Engineer: The target is a DUF6984 domain-containing protein from Pseudomonadota: MNFLLSDNEKNLILAISSQLNRKNGDQLRADLKNARVESRTSDGSRVSFDILGYERPQYRGQHPYEVEGKLTDEDGGELSVLLYADENDRLLELEIIRWDGNDLINPNWGALSLYK

The starting nanobody, numbered sequentially along its chain, is: QVQLVESGGGLVQPGGSLRLSCAASGFTFEGDRIRAMGWFRQAPGQGLEAVAAIHVWVTLTYYADSVKGRFTISRDNSKNTLYLQMNSLRAEDTAVYYCAAGKYARSPRASAKDYWGQGTLVTVSS

Folding the sequences together gives this model.
């Protein structure tokens, strides 16, 4: 079981944080420092996080951070990236979306672009 | 209980238009962790094909290459209804169309854990 974030996951979250307002960006960077991977799907399309020292409330609703990502998969398939916060605006889950319903193959992280 | 009910299918000539509706009940997007809705289709003897999908929180949509520029997915949150506007229909669009809703933002798939409607038949024929 590997609870460490990958370099791609860390760099993505850092890049997102730099495009948020100061308050939300500061909170996300602080959460990243204390983040551990709770679970990953086998293709890496969903990554859930725990935050050391934070007791996450049970919450049915979730909301994305207001920075979205786009990149391509190995076969050229379009991928969307969303990062989600919980009800207290704390780092919750990363989702990489392949809209055709297929599993991720090998995302081209060098092609990542972010937008608001 | 979550329910999805499709309507608007029927017989139409090539080049014609139809609008499919999917009425959703028994959930809220926020409280029930629904992130995406979409349309799938299945022609006789074929597997399911993802046609279009829409994210319920952000302005992300997906269209299959075969329908880009002809089909438009949209939703009306006040009516809790998903739409598929189908223009310039072709014979190869003939299929049963299913509305689906999923817990994750990728397009819903044929799975016991996602929500599916019963389907509505679209026939494009002279």
């Amino acid at each position: 079981m590997n609870f460490l974030l990958s370099d791609n996951e860390k760099n993505l979250i850092l890049a997102i944080s730099s495009q948020l307002n100061r308050k939300n960006g500061d909170q996300l960077r602080a959460d990243l420092k204390n983040a551990r991977v709770e679970s990953r799907t086998s293709d890496g399309s969903r990554v859930s996080f725990d935050i050391l020292g934070y007791e996450r409330p049970q919450y049915r609703g979730q909301h994305p951070y207001e920075v979205e990502g786009k990149l391509t998969d190995e076969d050229g398939g379009e991928l969307s990236v969303l990062l989600y916060a919980d009800e207290n605006d704390r780092l919750l889950e990363l989702e990489i979306i392949r809209w055709d319903g297929n599993d991720l193959i090998n995302p081209n992280w060098g092609a990542l672009s972010l937008y608001k | 209980q979550v329910q999805l009910v499709e309507s608007g299918g029927g017989l139409v000539q090539p080049g014609g238009s139809l609008r499919l509706s999917c009425a959703a009940s028994g959930f809220t997007f926020e409280g029930d962790r629904i992130r995406a809705m979409g349309w799938f289709r299945q022609a006789p003897g074929q597997g399911l094909e993802a046609v279009a999908a829409i994210h319920v929180w952000v302005t992300l949509t997906y269209y299959a290459d075969s329908v880009k520029g002809r089909f438009t997915i949209s939703r009306d949150n006040s009516k809790n209804t998903l739409y598929l506007q189908m223009n310039s229909l072709r014979a190869e669009d003939t299929a049963v169309y299913y509305c689906a809703a999923g817990k994750y933002a990728r397009s819903p798939r044929a799975s016991a854990k996602d929500y599916w409607g019963q389907g509505t038949l679209v026939t494009v024929s002279s």

Analyst: All structures and binding effects here are predicted by computation, not measured in a laboratory.

Engineer: The first step changes the binder's W to P at position 57, Y to N at 62, Y to D at 104 and R to Y at 106. On the target, W57 touches Q62, H63 and P64; Y62 touches W99 and D100; Y104 touches R46 and E95; and R106 pairs with D43 and D103 near R46. What would you expect?

Analyst: Expect weaker binding, likely. No reliable pose emerges. Losing aromatic packing may hurt, but no single mutation can be blamed.

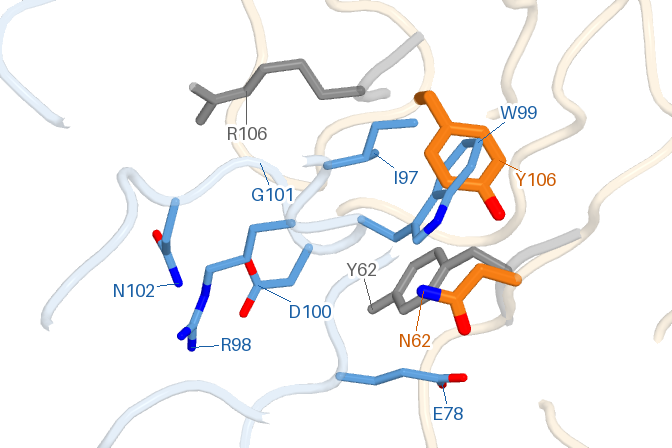
R to Y at 106 and Y to N at 62, overlaid on the earlier pose near target W99 and D100, with old side chains gray, new ones orange and target residues blue. In every panel, a dashed line is a polar contact in that particular model; the text counts only contacts that most of the models share.

Engineer: The start remains our template. What do W to N at position 57 and Y to V at 104 do, replacing the rings against target P64 and R46?

Analyst: They weaken predicted binding. The binder's placement is uncertain, but smaller side chains probably cover those patches less well.

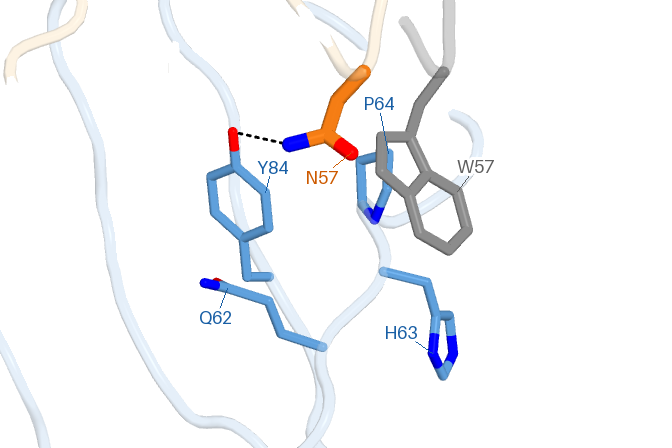
W to N at 57, near target Q62, H63 and P64.

Engineer: Next come G to K at position 31, Y to L at 104, R to N at 106 and R to I at 109. G31 and R109 lack steady contacts, while Y104 and R106 sit by target R46. Is affinity enhanced?

Analyst: No, predicted affinity is diminished, with no dependable pose to explain why. Every variant so far loses Y104, though never alone.

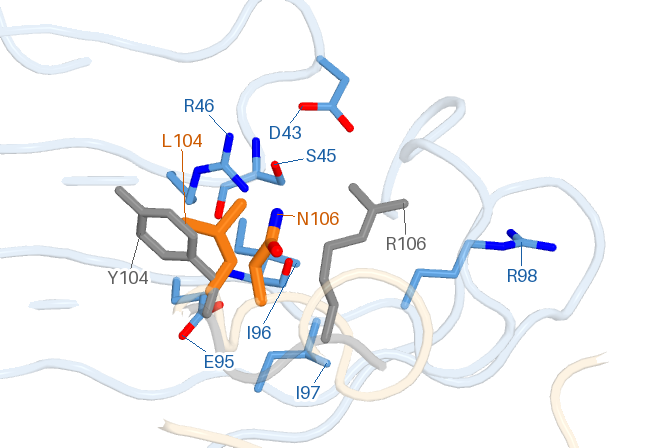
R to N at 106 and Y to L at 104, overlaid on the earlier pose near target D43, R46 and E95.

Engineer: Take G to E at position 31, Y to F at 62, R to S at 106 and P to I at 108. Only Y62 and R106 have steady contacts, including target W99 and D43 respectively. Stronger or weaker?

Analyst: Far stronger in the prediction, and this becomes the template. S106 hydrogen-bonds to target E95 through backbone and side chain, and rests against I97. F62 keeps target W99, I108 grazes it, and E31 has no steady partner. Serine may fit beside E95 while relieving repulsion from target R46, though its share isn't isolated.

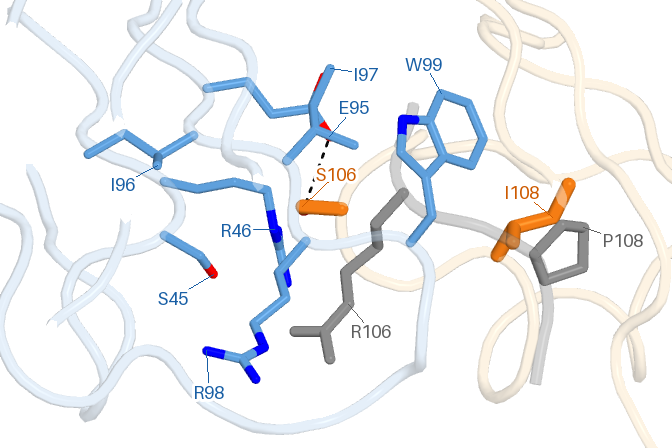
R to S at 106 and P to I at 108, near target E95, I97 and W99.

Engineer: In this template, A53 touches target W99, and V58 touches E68 and L82. What would you expect from A to E at position 53 and V to H at 58?

Analyst: Expect much weaker binding. The pose is unresolved, but larger, polar side chains plausibly fit poorly against the hydrophobic W99 and L82.

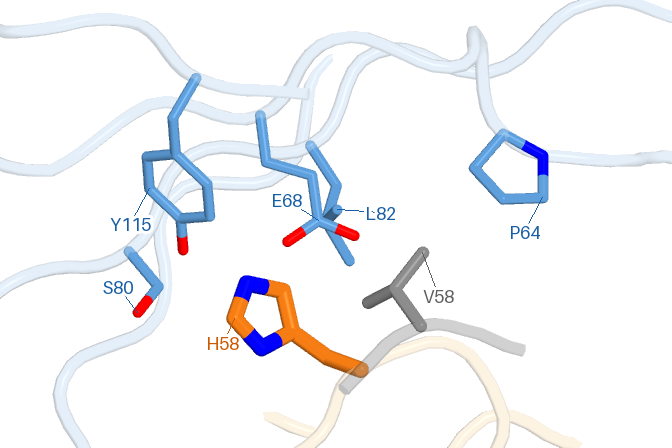
V to H at 58, near target E68 and L82.

Engineer: Y104 lies against target R46. A105 touches target I97 and W99, and its backbone bonds to E95. What do Y to K at position 104 and A to V at 105 do?

Analyst: They sharply weaken predicted binding, leaving no trustworthy pose. Lysine may repel R46, and branched valine may crowd the backbone's approach to E95.

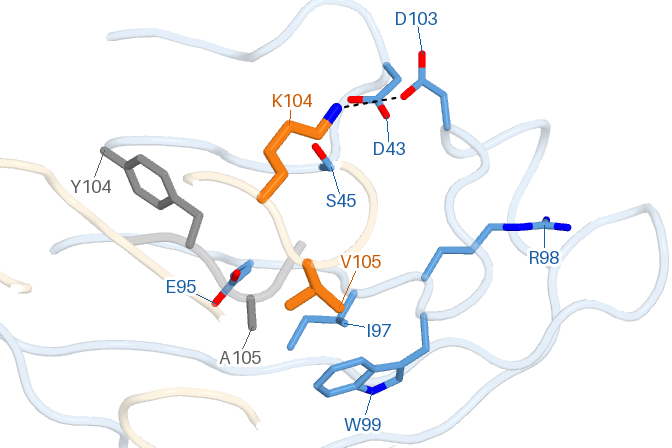
A to V at 105 and Y to K at 104, near target E95, I97 and W99.

Engineer: R35 forms salt bridges with target E93 and E95, hydrogen-bonds to Q62 and leans on Y84. W57 covers target H63 and P64. Do R to I at position 35 and W to L at 57 enhance affinity?

Analyst: No, modelled affinity is greatly diminished. I35 only brushes Q62 and Y84, and L57 keeps just P64. The lost charge pairs and smaller ring coverage probably outweigh new packing by binder V58 and Y104.

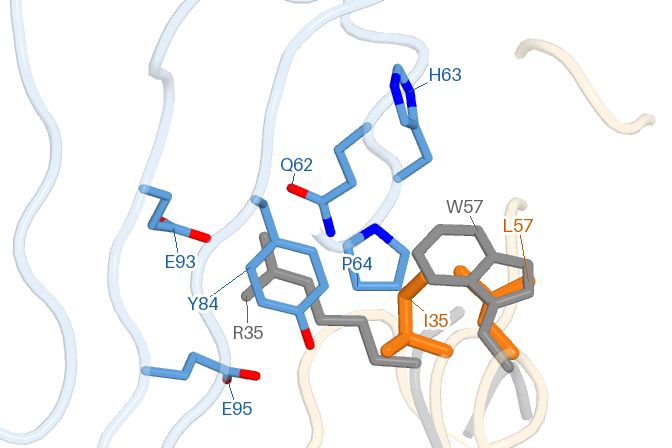
R to I at 35 and W to L at 57, near target P64, E93 and E95.

Engineer: R33 touches target Q62, and Y104 touches R46. With R to D at position 33 and Y to D at 104, is the binder stronger or weaker?

Analyst: Much weaker, as computed. D33 hardly reaches Q62. D104 gains a salt bridge to R46 but sits near target E95, and binder S106 loses packing. Repulsion from E95 may outweigh the new bridge.

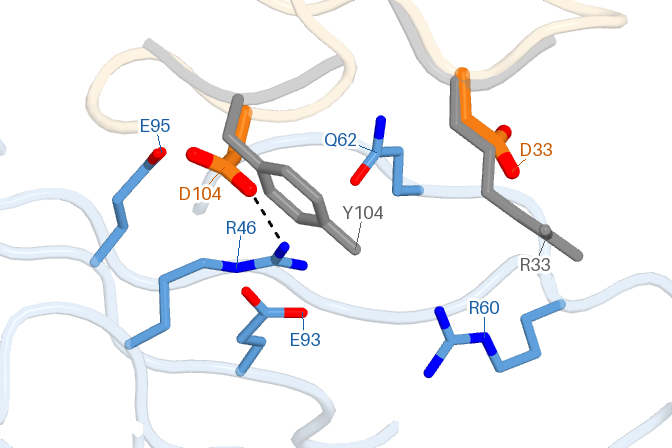
Y to D at 104 and R to D at 33, near target R46, Q62 and E95.

Engineer: What would you expect from E to D at position 31, which has no steady contact, and A to S at 105, which sits against target E95, I97 and W99?

Analyst: Expect weaker binding, likely. D31 stays unengaged. S105 adds a hydrogen bond to E95 but loses W99, and binder S106 leaves I97. This spot seems to prefer a small nonpolar group.

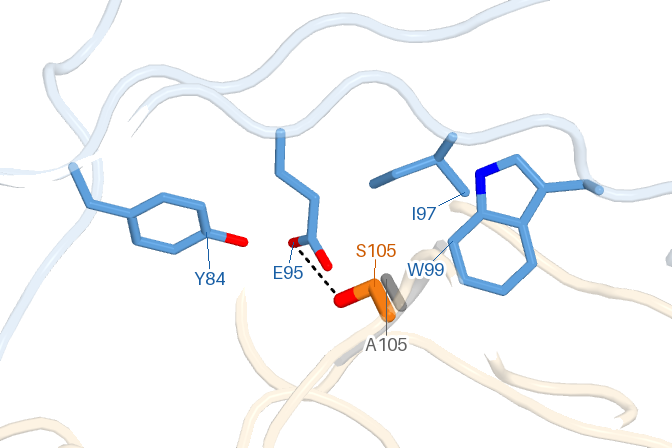
A to S at 105, near target E95, I97 and W99.

Engineer: L60 touches target S80, and F62 touches W99. What do L to F at position 60 and F to L at 62 do?

Analyst: They weaken predicted binding. Yet F60 keeps S80, both new residues touch W99, and binder R109 reaches target D100. The contacts don't explain the loss.

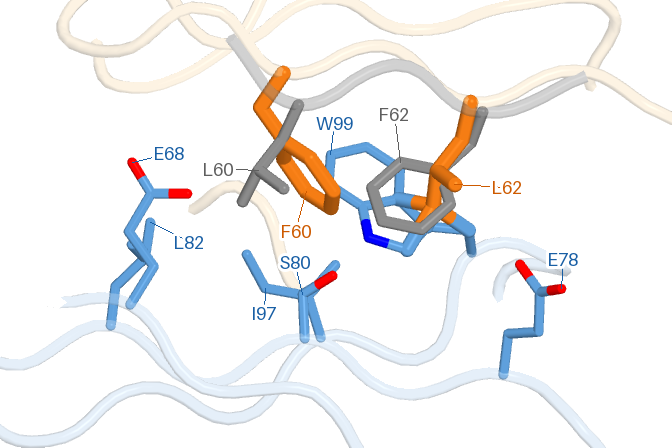
L to F at 60 and F to L at 62, near target S80 and W99.

Engineer: Consider R to N at position 35, the partner of target E93 and E95, with Y to E at 104, beside target R46. Is affinity enhanced?

Analyst: No, it falls steeply in the prediction. N35 hydrogen-bonds to target Q62, E93 and E95, and E104 pairs with R46. However, binder H55 loses its bond to target Y84, and S106 its backbone bond to E95. Removing a positive charge and adding a negative one probably suits this acidic patch poorly.

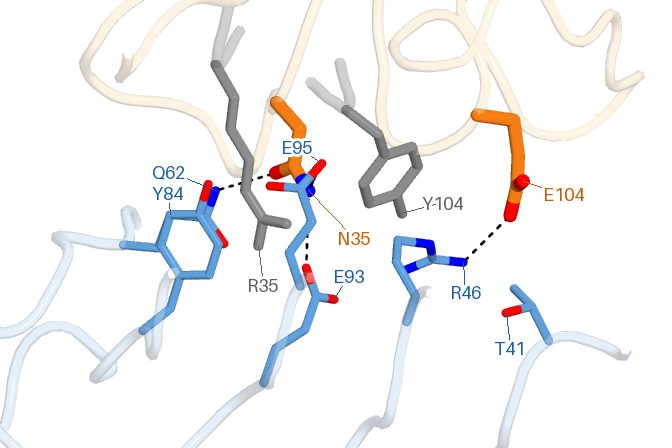
R to N at 35 and Y to E at 104, near target R46, E93 and E95.

Engineer: Now M to L at position 37, which lacks steady target contact, and F to Y at 62, on target W99. Stronger or weaker?

Analyst: Stronger, as modelled, so both enter the template. Y62 keeps W99 and adds target D100, while L37 stays out of contact. Binder D32 and R33 engage target R60, though S106 loses its packing on I97. The added contacts may help, as might an internal effect of leucine.

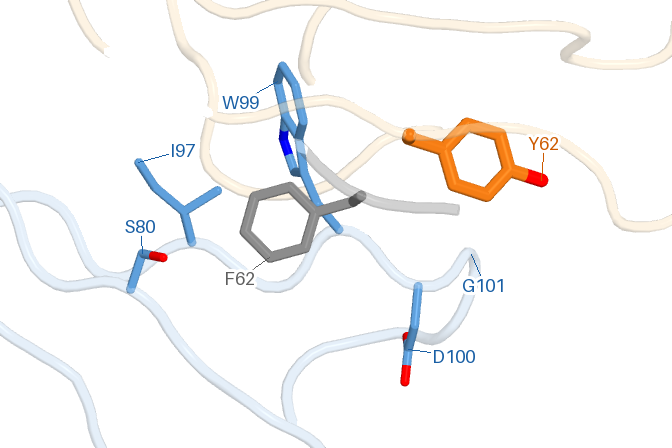
F to Y at 62, near target W99 and D100.

Engineer: R33 now touches target R60 and Q62, with a backbone bond to Q62. K113 has no steady partner. What would you expect from R to G at position 33 and K to F at 113?

Analyst: Expect stronger binding, probably, and both carry forward. G33 only skims Q62, F113 makes no steady contact, and some packing disappears elsewhere, so contacts don't account for the gain. Glycine might relax the loop or remove repulsion from R60.

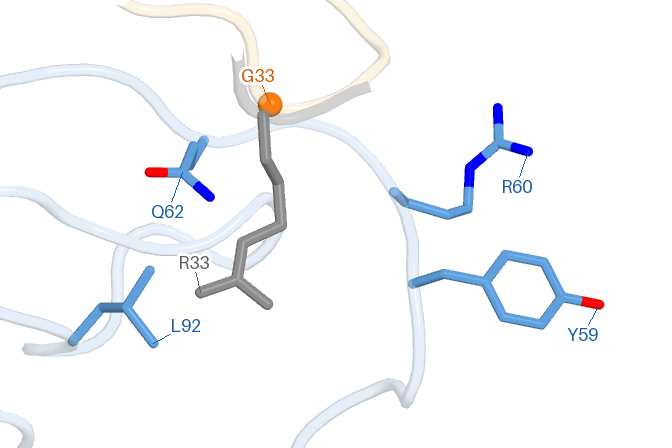
R to G at 33, near target R60 and Q62.

Engineer: R35 still bridges target E93 and E95, while H55 touches L82 and hydrogen-bonds to Y84. What do R to H at position 35 and H to F at 55 do?

Analyst: They greatly weaken predicted binding, and no clear pose remains. Shorter, mostly neutral histidine probably cannot replace arginine's salt bridges, and phenylalanine's ring cannot keep the hydrogen bond.

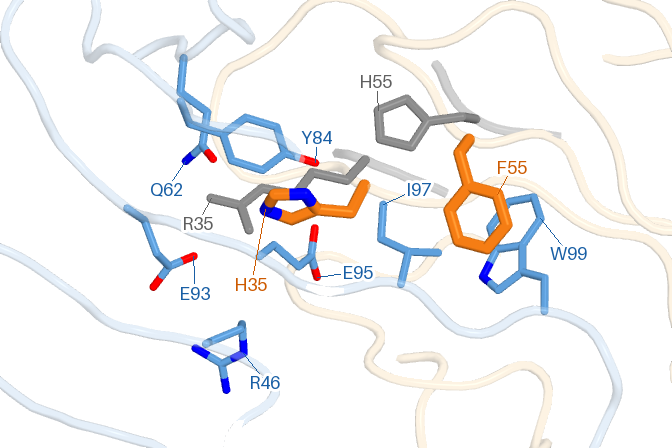
R to H at 35 and H to F at 55, overlaid on the earlier pose near target Y84, E93 and E95.

Engineer: Y62 rests on target W99, and Y104 on R46. Do Y to N at position 62 and Y to D at 104 enhance affinity over the template?

Analyst: No, computed affinity is diminished. N62 still touches W99 and bonds to its backbone. D104 again sits near target E95, and binder S106 loses its hydrogen bonds there, suggesting that the extra acid disturbs this network.

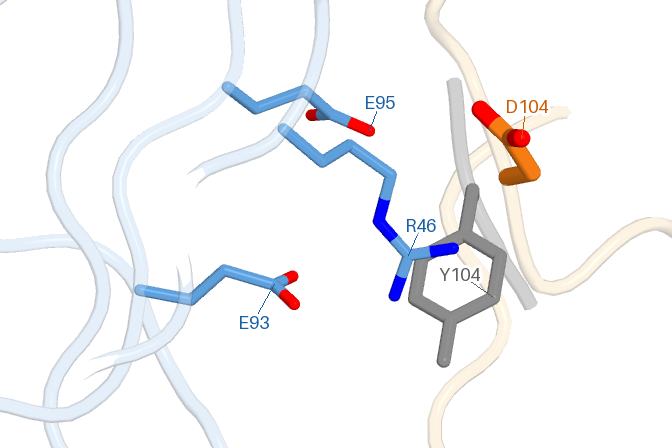
Y to D at 104, near target R46, E93 and E95.

Engineer: Take R to S at position 35, facing target E93 and E95, and Y to V at 62, on target W99. Stronger or weaker?

Analyst: Far weaker, by prediction. V62 keeps W99, and S35 hydrogen-bonds to target Y84, but the salt bridges vanish. Their loss is the likeliest cause, since every step replacing R35 fares badly, though each includes another mutation.

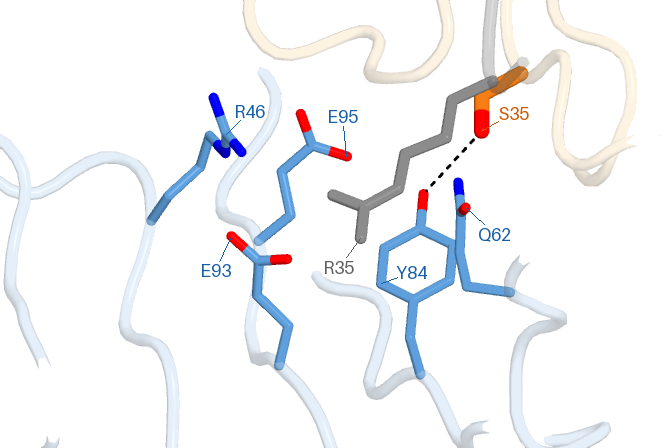
R to S at 35, near target Y84, E93 and E95.

Engineer: Which design is best overall?

Analyst: The current template, predicted to bind far better than the start. It carries G to E at position 31, R to G at 33, M to L at 37, R to S at 106, P to I at 108 and K to F at 113, with Y62 restored: QVQLVESGGGLVQPGGSLRLSCAASGFTFEEDGIRALGWFRQAPGQGLEAVAAIHVWVTLTYYADSVKGRFTISRDNSKNTLYLQMNSLRAEDTAVYYCAAGKYASSIRASAFDYWGQGTLVTVSS

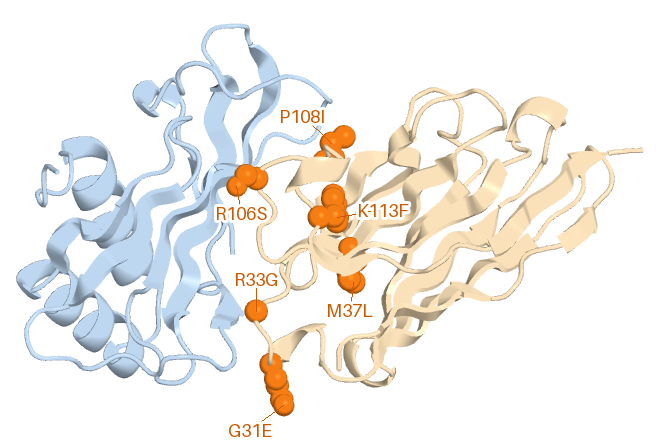
The final complex, with the target pale blue, the binder pale orange and side chains that differ from the start as orange spheres.

Engineer: What does this target want from a binder?

Analyst: The predictions favor arginine at binder position 35, pairing with target E93 and E95, and small residues at 105 and 106. Alanine and serine there allow backbone hydrogen bonds to target E95, R98 and W99. They favor hydrophobic cover for target W99, supplied by A36, A53, L60, I108 and an aromatic residue at 62. W57 covers target H63 and P64, V58 meets L82, H55 bonds to Y84, and Y104 rests on R46.

Although the mutations come in groups, the predictions argue against replacing R35, putting either charge at 104, shrinking W57, or placing larger or more polar side chains at 53, 58 and 105.